# Editing a nanobody against a Cupriavidus AsnC family regulator

A lone tyrosine sits at the end of a helix in the target, an AsnC family transcriptional regulator from Cupriavidus. The nanobody is modelled against this helix, the following loop and the strand beyond. All structures here, and all verdicts on whether an edit strengthens, weakens or maintains binding, are computed rather than measured.

Target sequence: MPLPTLQLALRLDRADVFGSLEWVLASARRTGLALRQLQVDSERGHMVNLCCEAPAADLLHLFVRRVGYGVEVEVVDAEFSDDVDMLLVGCVEVEAEAAHA

Starting nanobody: QLQLVESGGGLVQAGGSMRLSCAASGTIGLDVVGWHRQAPGKQRELVARIQFTRLSYDDSVKGRFTISRDNTKNTVYLQMNSLKVEDTAVYYCAAYDILRGLRSDDPDYWGQGTQVTVSS

In silico complex, binder last:
Amino acid sequence: MPLPTLQLALRLDRADVFGSLEWVLASARRTGLALRQLQVDSERGHMVNLCCEAPAADLLHLFVRRVGYGVEVEVVDAEFSDDVDMLLVGCVEVEAEAAHA
Amino acid sequence: QLQLVESGGGLVQAGGSMRLSCAASGTIGLDVVGWHRQAPGKQRELVARIQFTRLSYDDSVKGRFTISRDNTKNTVYLQMNSLKVEDTAVYYCAAYDILRGLRSDDPDYWGQGTQVTVSS
Repeated sequence: MPLPTLQLALRLDRADVFGSLEWVLASARRTGLALRQLQVDSERGHMVNLCCEAPAADLLHLFVRRVGYGVEVEVVDAEFSDDVDMLLVGCVEVEAEAAHA
Repeated sequence: QLQLVESGGGLVQAGGSMRLSCAASGTIGLDVVGWHRQAPGKQRELVARIQFTRLSYDDSVKGRFTISRDNTKNTVYLQMNSLKVEDTAVYYCAAYDILRGLRSDDPDYWGQGTQVTVSS
């Protein structure tokens, strides 16, 4: 059975991108999450996309709330895995089957 | 079962003030909540939002409206000052269930709406 996952999009404060990112990652580590993917796009206003796994979904929810109340971080989007979406396994985006016309 | 109940609407003279309240029942917190409005013949639009600690306002109300939240009463407020006739609308309280994800344009819960009418 796949572990619960979180796909999280964040905007970091430009004044301290390194410090904000370090805080986010430390928060994930302290919450007990496994980091599976991290993407940083400085050309789009310091957007960070990360994907995490956890042994329980409650840990992912707790993490989103912790980050959401962070001073230098804005949560732009958060998506949790659900029981009916078997196409998203962990943090690897499953290739969509070719569209058949 | 989460329910959102608005109150405080009514008739007010232009230049006046009014405070809307939204009481939430159920177990879902008010981490992401907001106020929307719908004027006659127009689309519903976001007026003000609290996302965790961040407050945001539509440009048309910035400086005149203030959104706030009282977690001890499980209530969110919209203080409206310097009201204009164009503020006339049905105002809706909305909330997100962050356990179902956070999509910027699609609140998970809506109240029934309260009418605000600003007369000249």

Numbering is sequential along each chain, with no antibody scheme. In the binder's CDR1, Asp31 meets target Arg65 and Tyr69. In CDR2, Phe52 and Thr53 lie against that tyrosine, while Gln51 and Arg54 reach the target strand. In CDR3, Ile98 and Leu99 touch the helix, and Leu102 hydrogen-bonds to the strand. Each trial edits the best design so far, called the template.

## Trial 1: D31M and L99Y

With D31M and L99Y, the nanobody is predicted to bind far more weakly. Binder Asp31 forms a salt bridge with target Arg65 and a hydrogen bond with Tyr69, while binder Leu99 rests on target His61. The variant has no reliable placement. Losing the charge or crowding the helix with a ring could each be responsible.

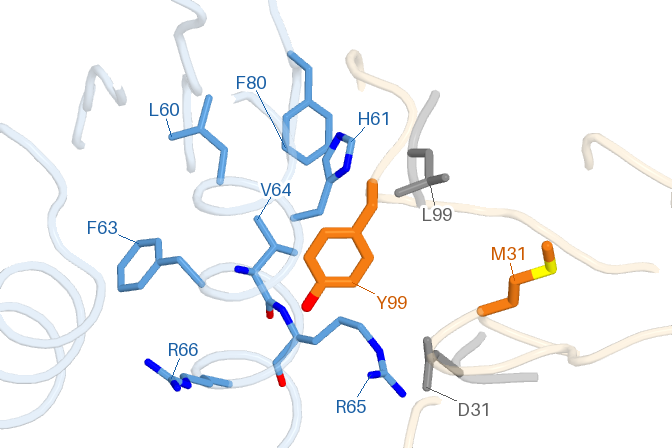
D31M and L99Y overlaid on the template's pose near target His61, Arg65 and Phe80, with old side chains gray, new ones orange and target residues blue. Throughout, dashed lines are the polar contacts of just the one model drawn; the discussion ignores those that don't recur across predictions.

## Trial 2: R54H and G101V

The pair R54H and G101V ranks far worse. In the template, binder Arg54 forms a salt bridge with target Glu74, and CDR3 Gly101 grazes target Ala78 and Phe80. Histidine is shorter and mostly neutral, and valine may strain the loop, but the new contacts are too uncertain to say.

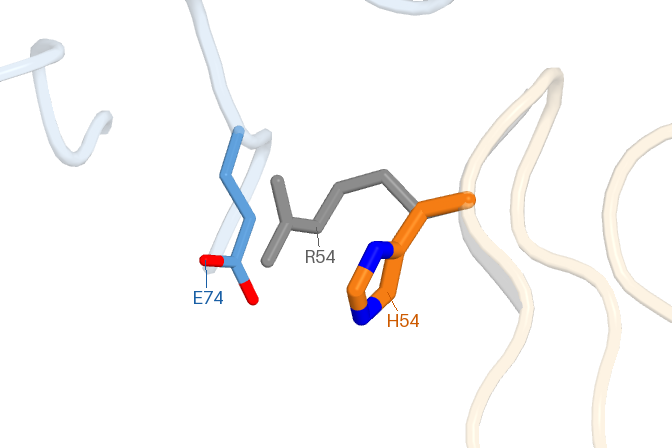
R54H overlaid on the template's pose beside target Glu74.

## Trial 3: D31F and L99D

Together, D31F and L99D are expected to reduce affinity sharply. The first removes the charged partner of target Arg65, and the second puts a carboxylate where leucine lay against target His61. No dependable pose emerges to apportion the loss.

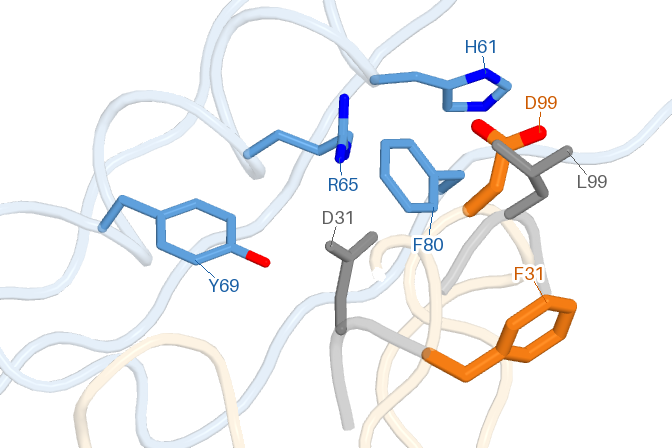
D31F and L99D overlaid on the template's pose near target His61, Arg65, Tyr69 and Phe80.

## Trial 4: R54Y and L99Q

The modelled interface deteriorates severely with R54Y and L99Q. Tyrosine cannot form arginine's salt bridge to target Glu74, and glutamine makes the neighbour of target His61 polar. Either may matter, though the variant cannot be positioned with confidence.

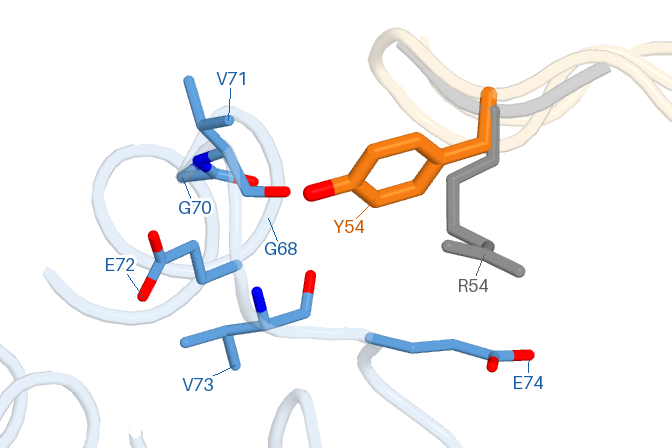
R54Y overlaid on the template's pose near target Gly68 and Gly70 through Glu74.

## Trial 5: T53Q and L102G

Combining T53Q with L102G is predicted to be harmful. Binder Thr53 leans on target Tyr69, and binder Leu102 shares a backbone hydrogen bond with target Ala78. Glutamine may be too long, and glycine may loosen the loop that presents this bond. The variant's uncertain pose leaves both ideas open.

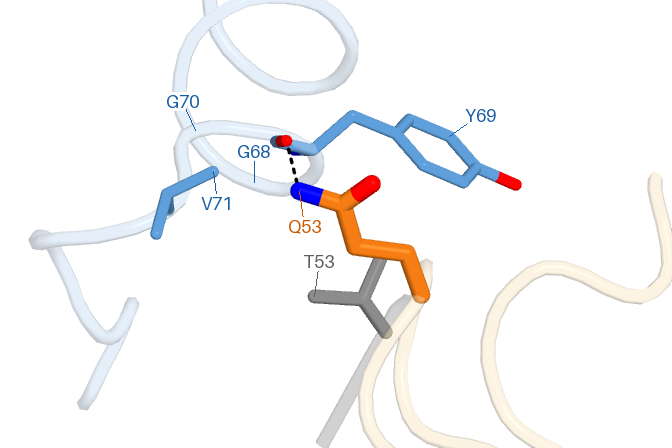
T53Q beside target Gly68, Tyr69, Gly70 and Val71.

## Trial 6: R54N and G101A

Much weaker binding is predicted for R54N with G101A. Asparagine lacks the charge and reach that arginine offers target Glu74, while alanine adds a methyl near target Ala78 and Phe80. The new arrangement is unresolved, and the two effects cannot be separated.

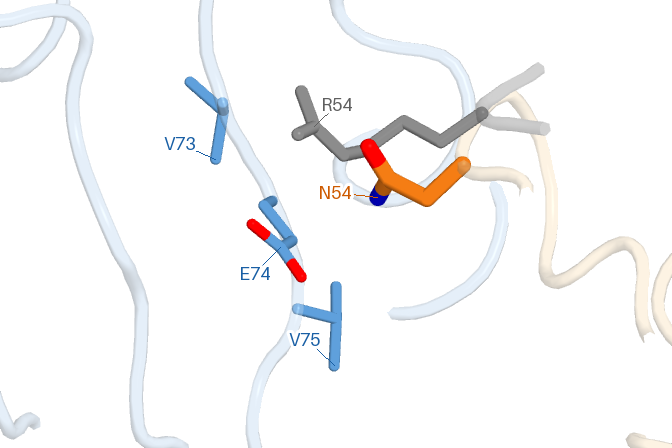
R54N beside target Val73, Glu74 and Val75.

## Trial 7: G101Y

On its own, G101Y ranks far worse. Binder Gly101 only brushes target Ala78 and Phe80, so lost contacts explain little, and the variant has no trustworthy pose. The loop may need glycine's backbone freedom, or may lack room for a ring.

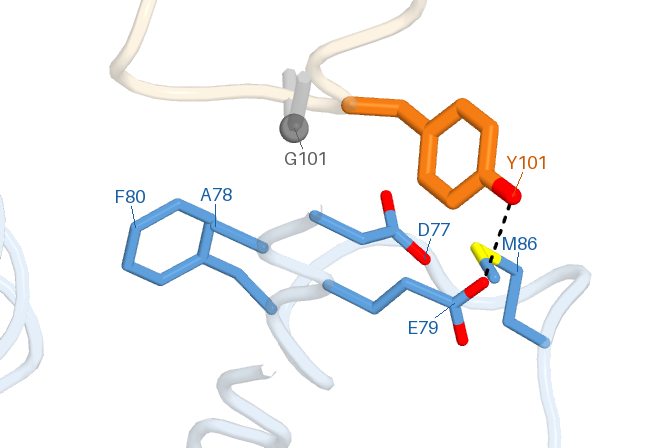
G101Y near target Asp77 through Phe80 and Met86.

## Trial 8: D31F

The single edit D31F is expected to reduce affinity greatly. Phenylalanine can make neither the salt bridge to target Arg65 nor the hydrogen bond to Tyr69, and no convincing complex results. This edit alone could account for trial 3, which therefore says little about L99D.

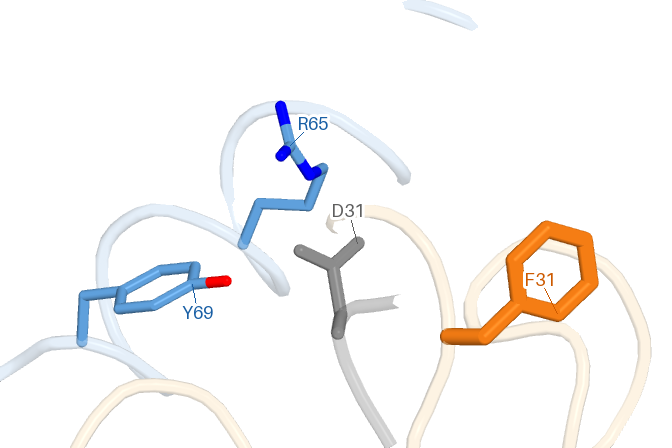
D31F overlaid on the template's pose beside target Arg65 and Tyr69.

## Trial 9: Q51N and T53N

With Q51N and T53N, the nanobody is predicted to bind more tightly. Binder Asn51 keeps glutamine's hydrogen bond to the backbone of target Val75. Binder Asn53 still lies against target Tyr69 and adds a hydrogen bond to its backbone. An amide suits a helix end, where backbone groups often lack partners, so this bond plausibly helps, although neither edit is tested alone. Both enter the template.

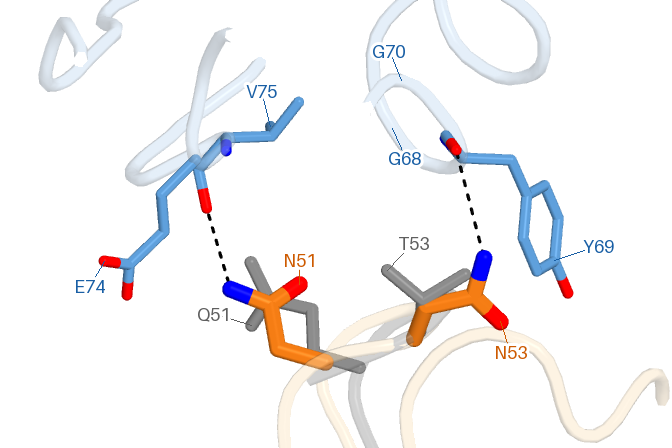
Q51N and T53N with target Gly68, Tyr69, Gly70, Glu74 and Val75.

## Trial 10: L99A

The modelled interface improves with L99A. Alanine retains leucine's contact with target His61, and packing grows elsewhere: binder Asp31 and Phe52 against target Arg65, and binder Ile98 against target Val64. The smaller side chain seems to let the nanobody settle closer to the helix. Ala99 is carried forward.

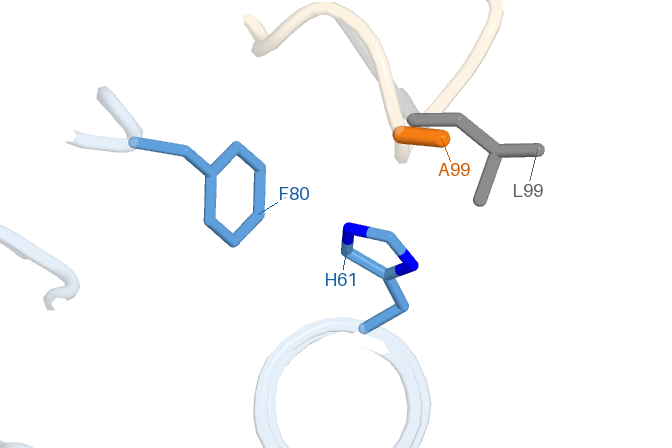
L99A near target His61 and Phe80.

## Trial 11: F52Y and N53S

F52Y together with N53S is predicted to be very harmful. Binder Phe52 nestles among target Arg65, Gly68, Tyr69 and Val75, where an added hydroxyl may not fit. Serine may be too short to replace Asn53's bond to the target backbone. Without a reliable pose, both remain inferences.

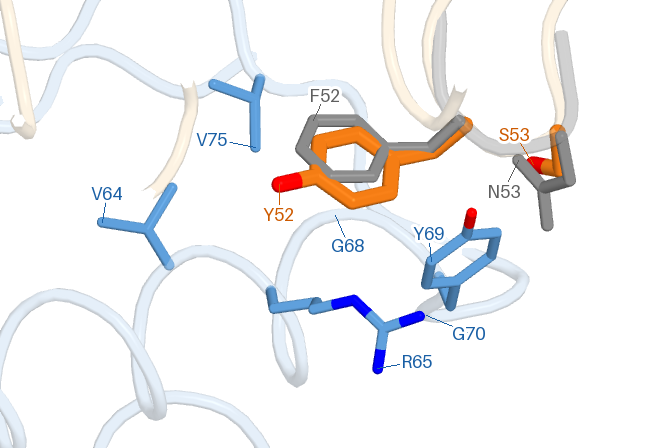
F52Y and N53S overlaid on the template's pose near target Arg65, Gly68, Tyr69 and Val75.

## Trial 12: L102W

L102W ranks far worse than the template. The backbone hydrogen bond to target Ala78 survives, but leucine's packing on that residue disappears. Binder Asp31 and Ile98 also lose their packing against target Arg65 and Val64, respectively, suggesting that the bulky indole shifts the nanobody on the helix.

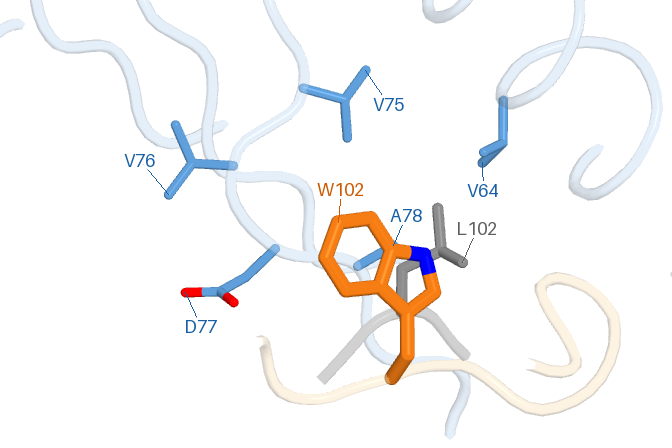
L102W near target Val64 and Val75 through Ala78.

## Trial 13: S104L

S104L is predicted to be harmless, with no clear gain. In CDR3, serine skims target Asp77, whereas leucine skims Val75 and Val76. Binder Leu102 moves its packing from target Ala78 to Val75, and binder Ile98 loses target Arg65. These changes appear to cancel, and the template keeps Ser104.

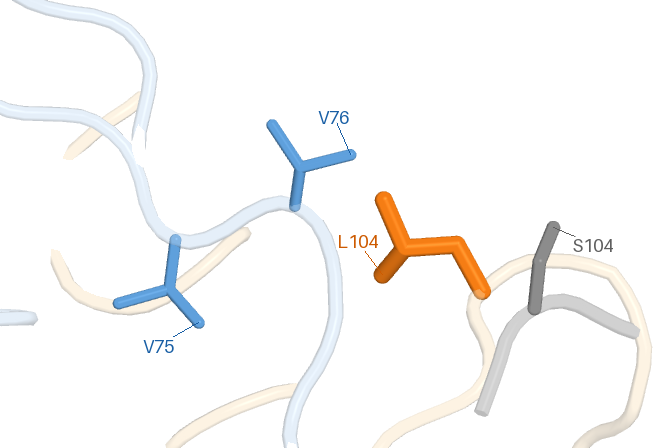
S104L beside target Val75 and Val76.

## Trial 14: A99L and R103Y

A large drop in affinity is expected from A99L with R103Y. Binder Tyr103 rests on target Glu79, which arginine hardly reached, and binder Leu99 still meets target His61. However, the helix packing gained in trial 10 vanishes. That implicates the restored leucine, without clearing the tyrosine.

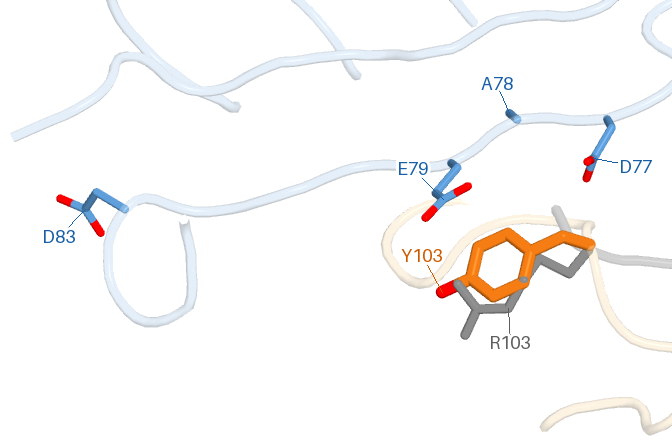
R103Y near target Asp77, Ala78, Glu79 and Asp83.

## Trial 15: R54K and S104L

R54K and S104L together are expected to enhance affinity. In the current template, binder Arg54 hydrogen-bonds to the backbone of target Val71 and Val73. Lysine instead bonds to the backbone of Gly68, Gly70 and Val73, still lying against Glu74. Its compact ammonium group may fit well among the carbonyls where the helix ends.

Binder Leu104 now rests on target Val76, with the same shifts elsewhere as in trial 13. Since S104L alone makes little difference, lysine probably supplies the gain. Both edits join the template.

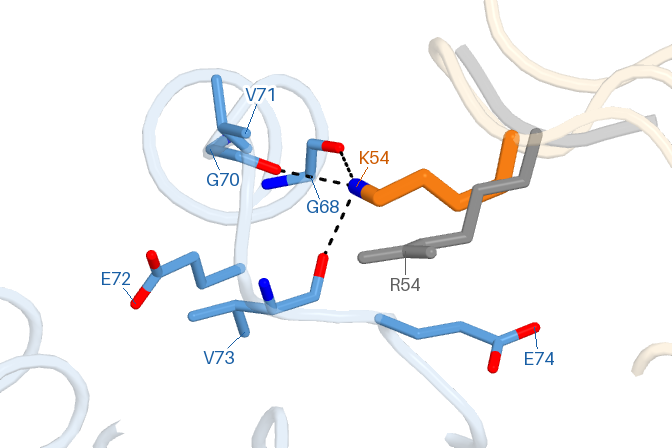
R54K with target Gly68 and Gly70 through Glu74.

## Trial 16: L104G

Predicted binding stays about the same with L104G. Glycine gives up target Val76 and only grazes Asp77. Binder Lys54 loses its bond to target Gly68, but binder Ile98 gains target His61 and Arg65, and binder Leu102 returns from target Val75 to Ala78. Leu104 looks dispensable, though the template retains it.

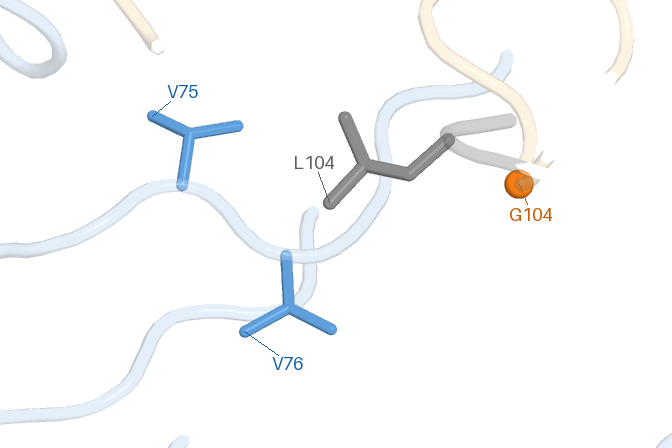
L104G beside target Val75 and Val76.

## Trial 17: N53G and R100N

The variant carrying N53G and R100N ranks worse. Glycine forfeits both the packing and the hydrogen bond to target Tyr69. In CDR3, Arg100 has only a glancing contact with target Phe80, and asparagine finds no lasting partner. N53G is the likelier cause, though it is not isolated.

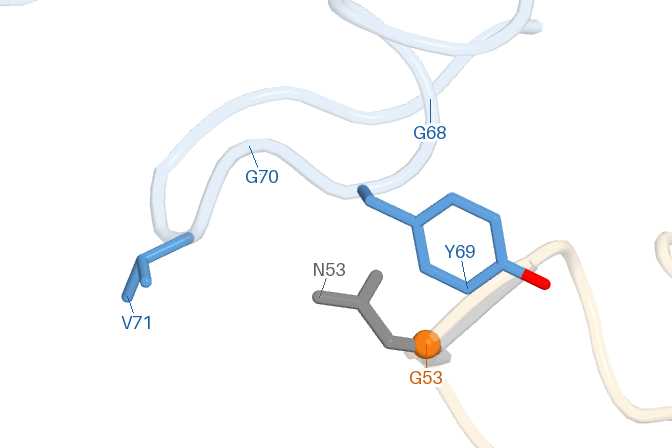
N53G beside target Gly68, Tyr69, Gly70 and Val71.

## The final design

The best design comes from trial 15. It carries Q51N, T53N, R54K, L99A and S104L, ranks far better than the start and has a confidently modelled interface.

Final nanobody: QLQLVESGGGLVQAGGSMRLSCAASGTIGLDVVGWHRQAPGKQRELVARINFNKLSYDDSVKGRFTISRDNTKNTVYLQMNSLKVEDTAVYYCAAYDIARGLRLDDPDYWGQGTQVTVSS

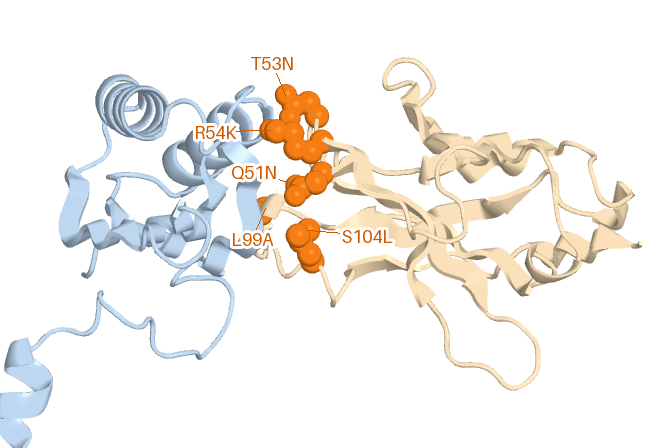
The final complex, with the target pale blue, the binder pale orange and side chains that differ from the start as orange spheres.

## What this target wants

Against the target helix, the predictions favor binder Asp31 to pair with target Arg65 and Tyr69, Phe52 and Ile98 for hydrophobic packing, and a small Ala99 opposite target His61.

Along the helix end, loop and strand, they favor hydrogen bonds to the target backbone. These come from amides at binder positions 51 and 53, lysine at 54 and the main chain of Leu102. Binder position 104 is permissive, accepting serine, leucine or glycine.

The clearest things to avoid are aromatic side chains at binder positions 31, 101 and 102. Paired edits also caution, less firmly, against tyrosine at 52, against glutamine, serine or glycine at 53, against losing the positive charge at 54, and against even small replacements for Gly101.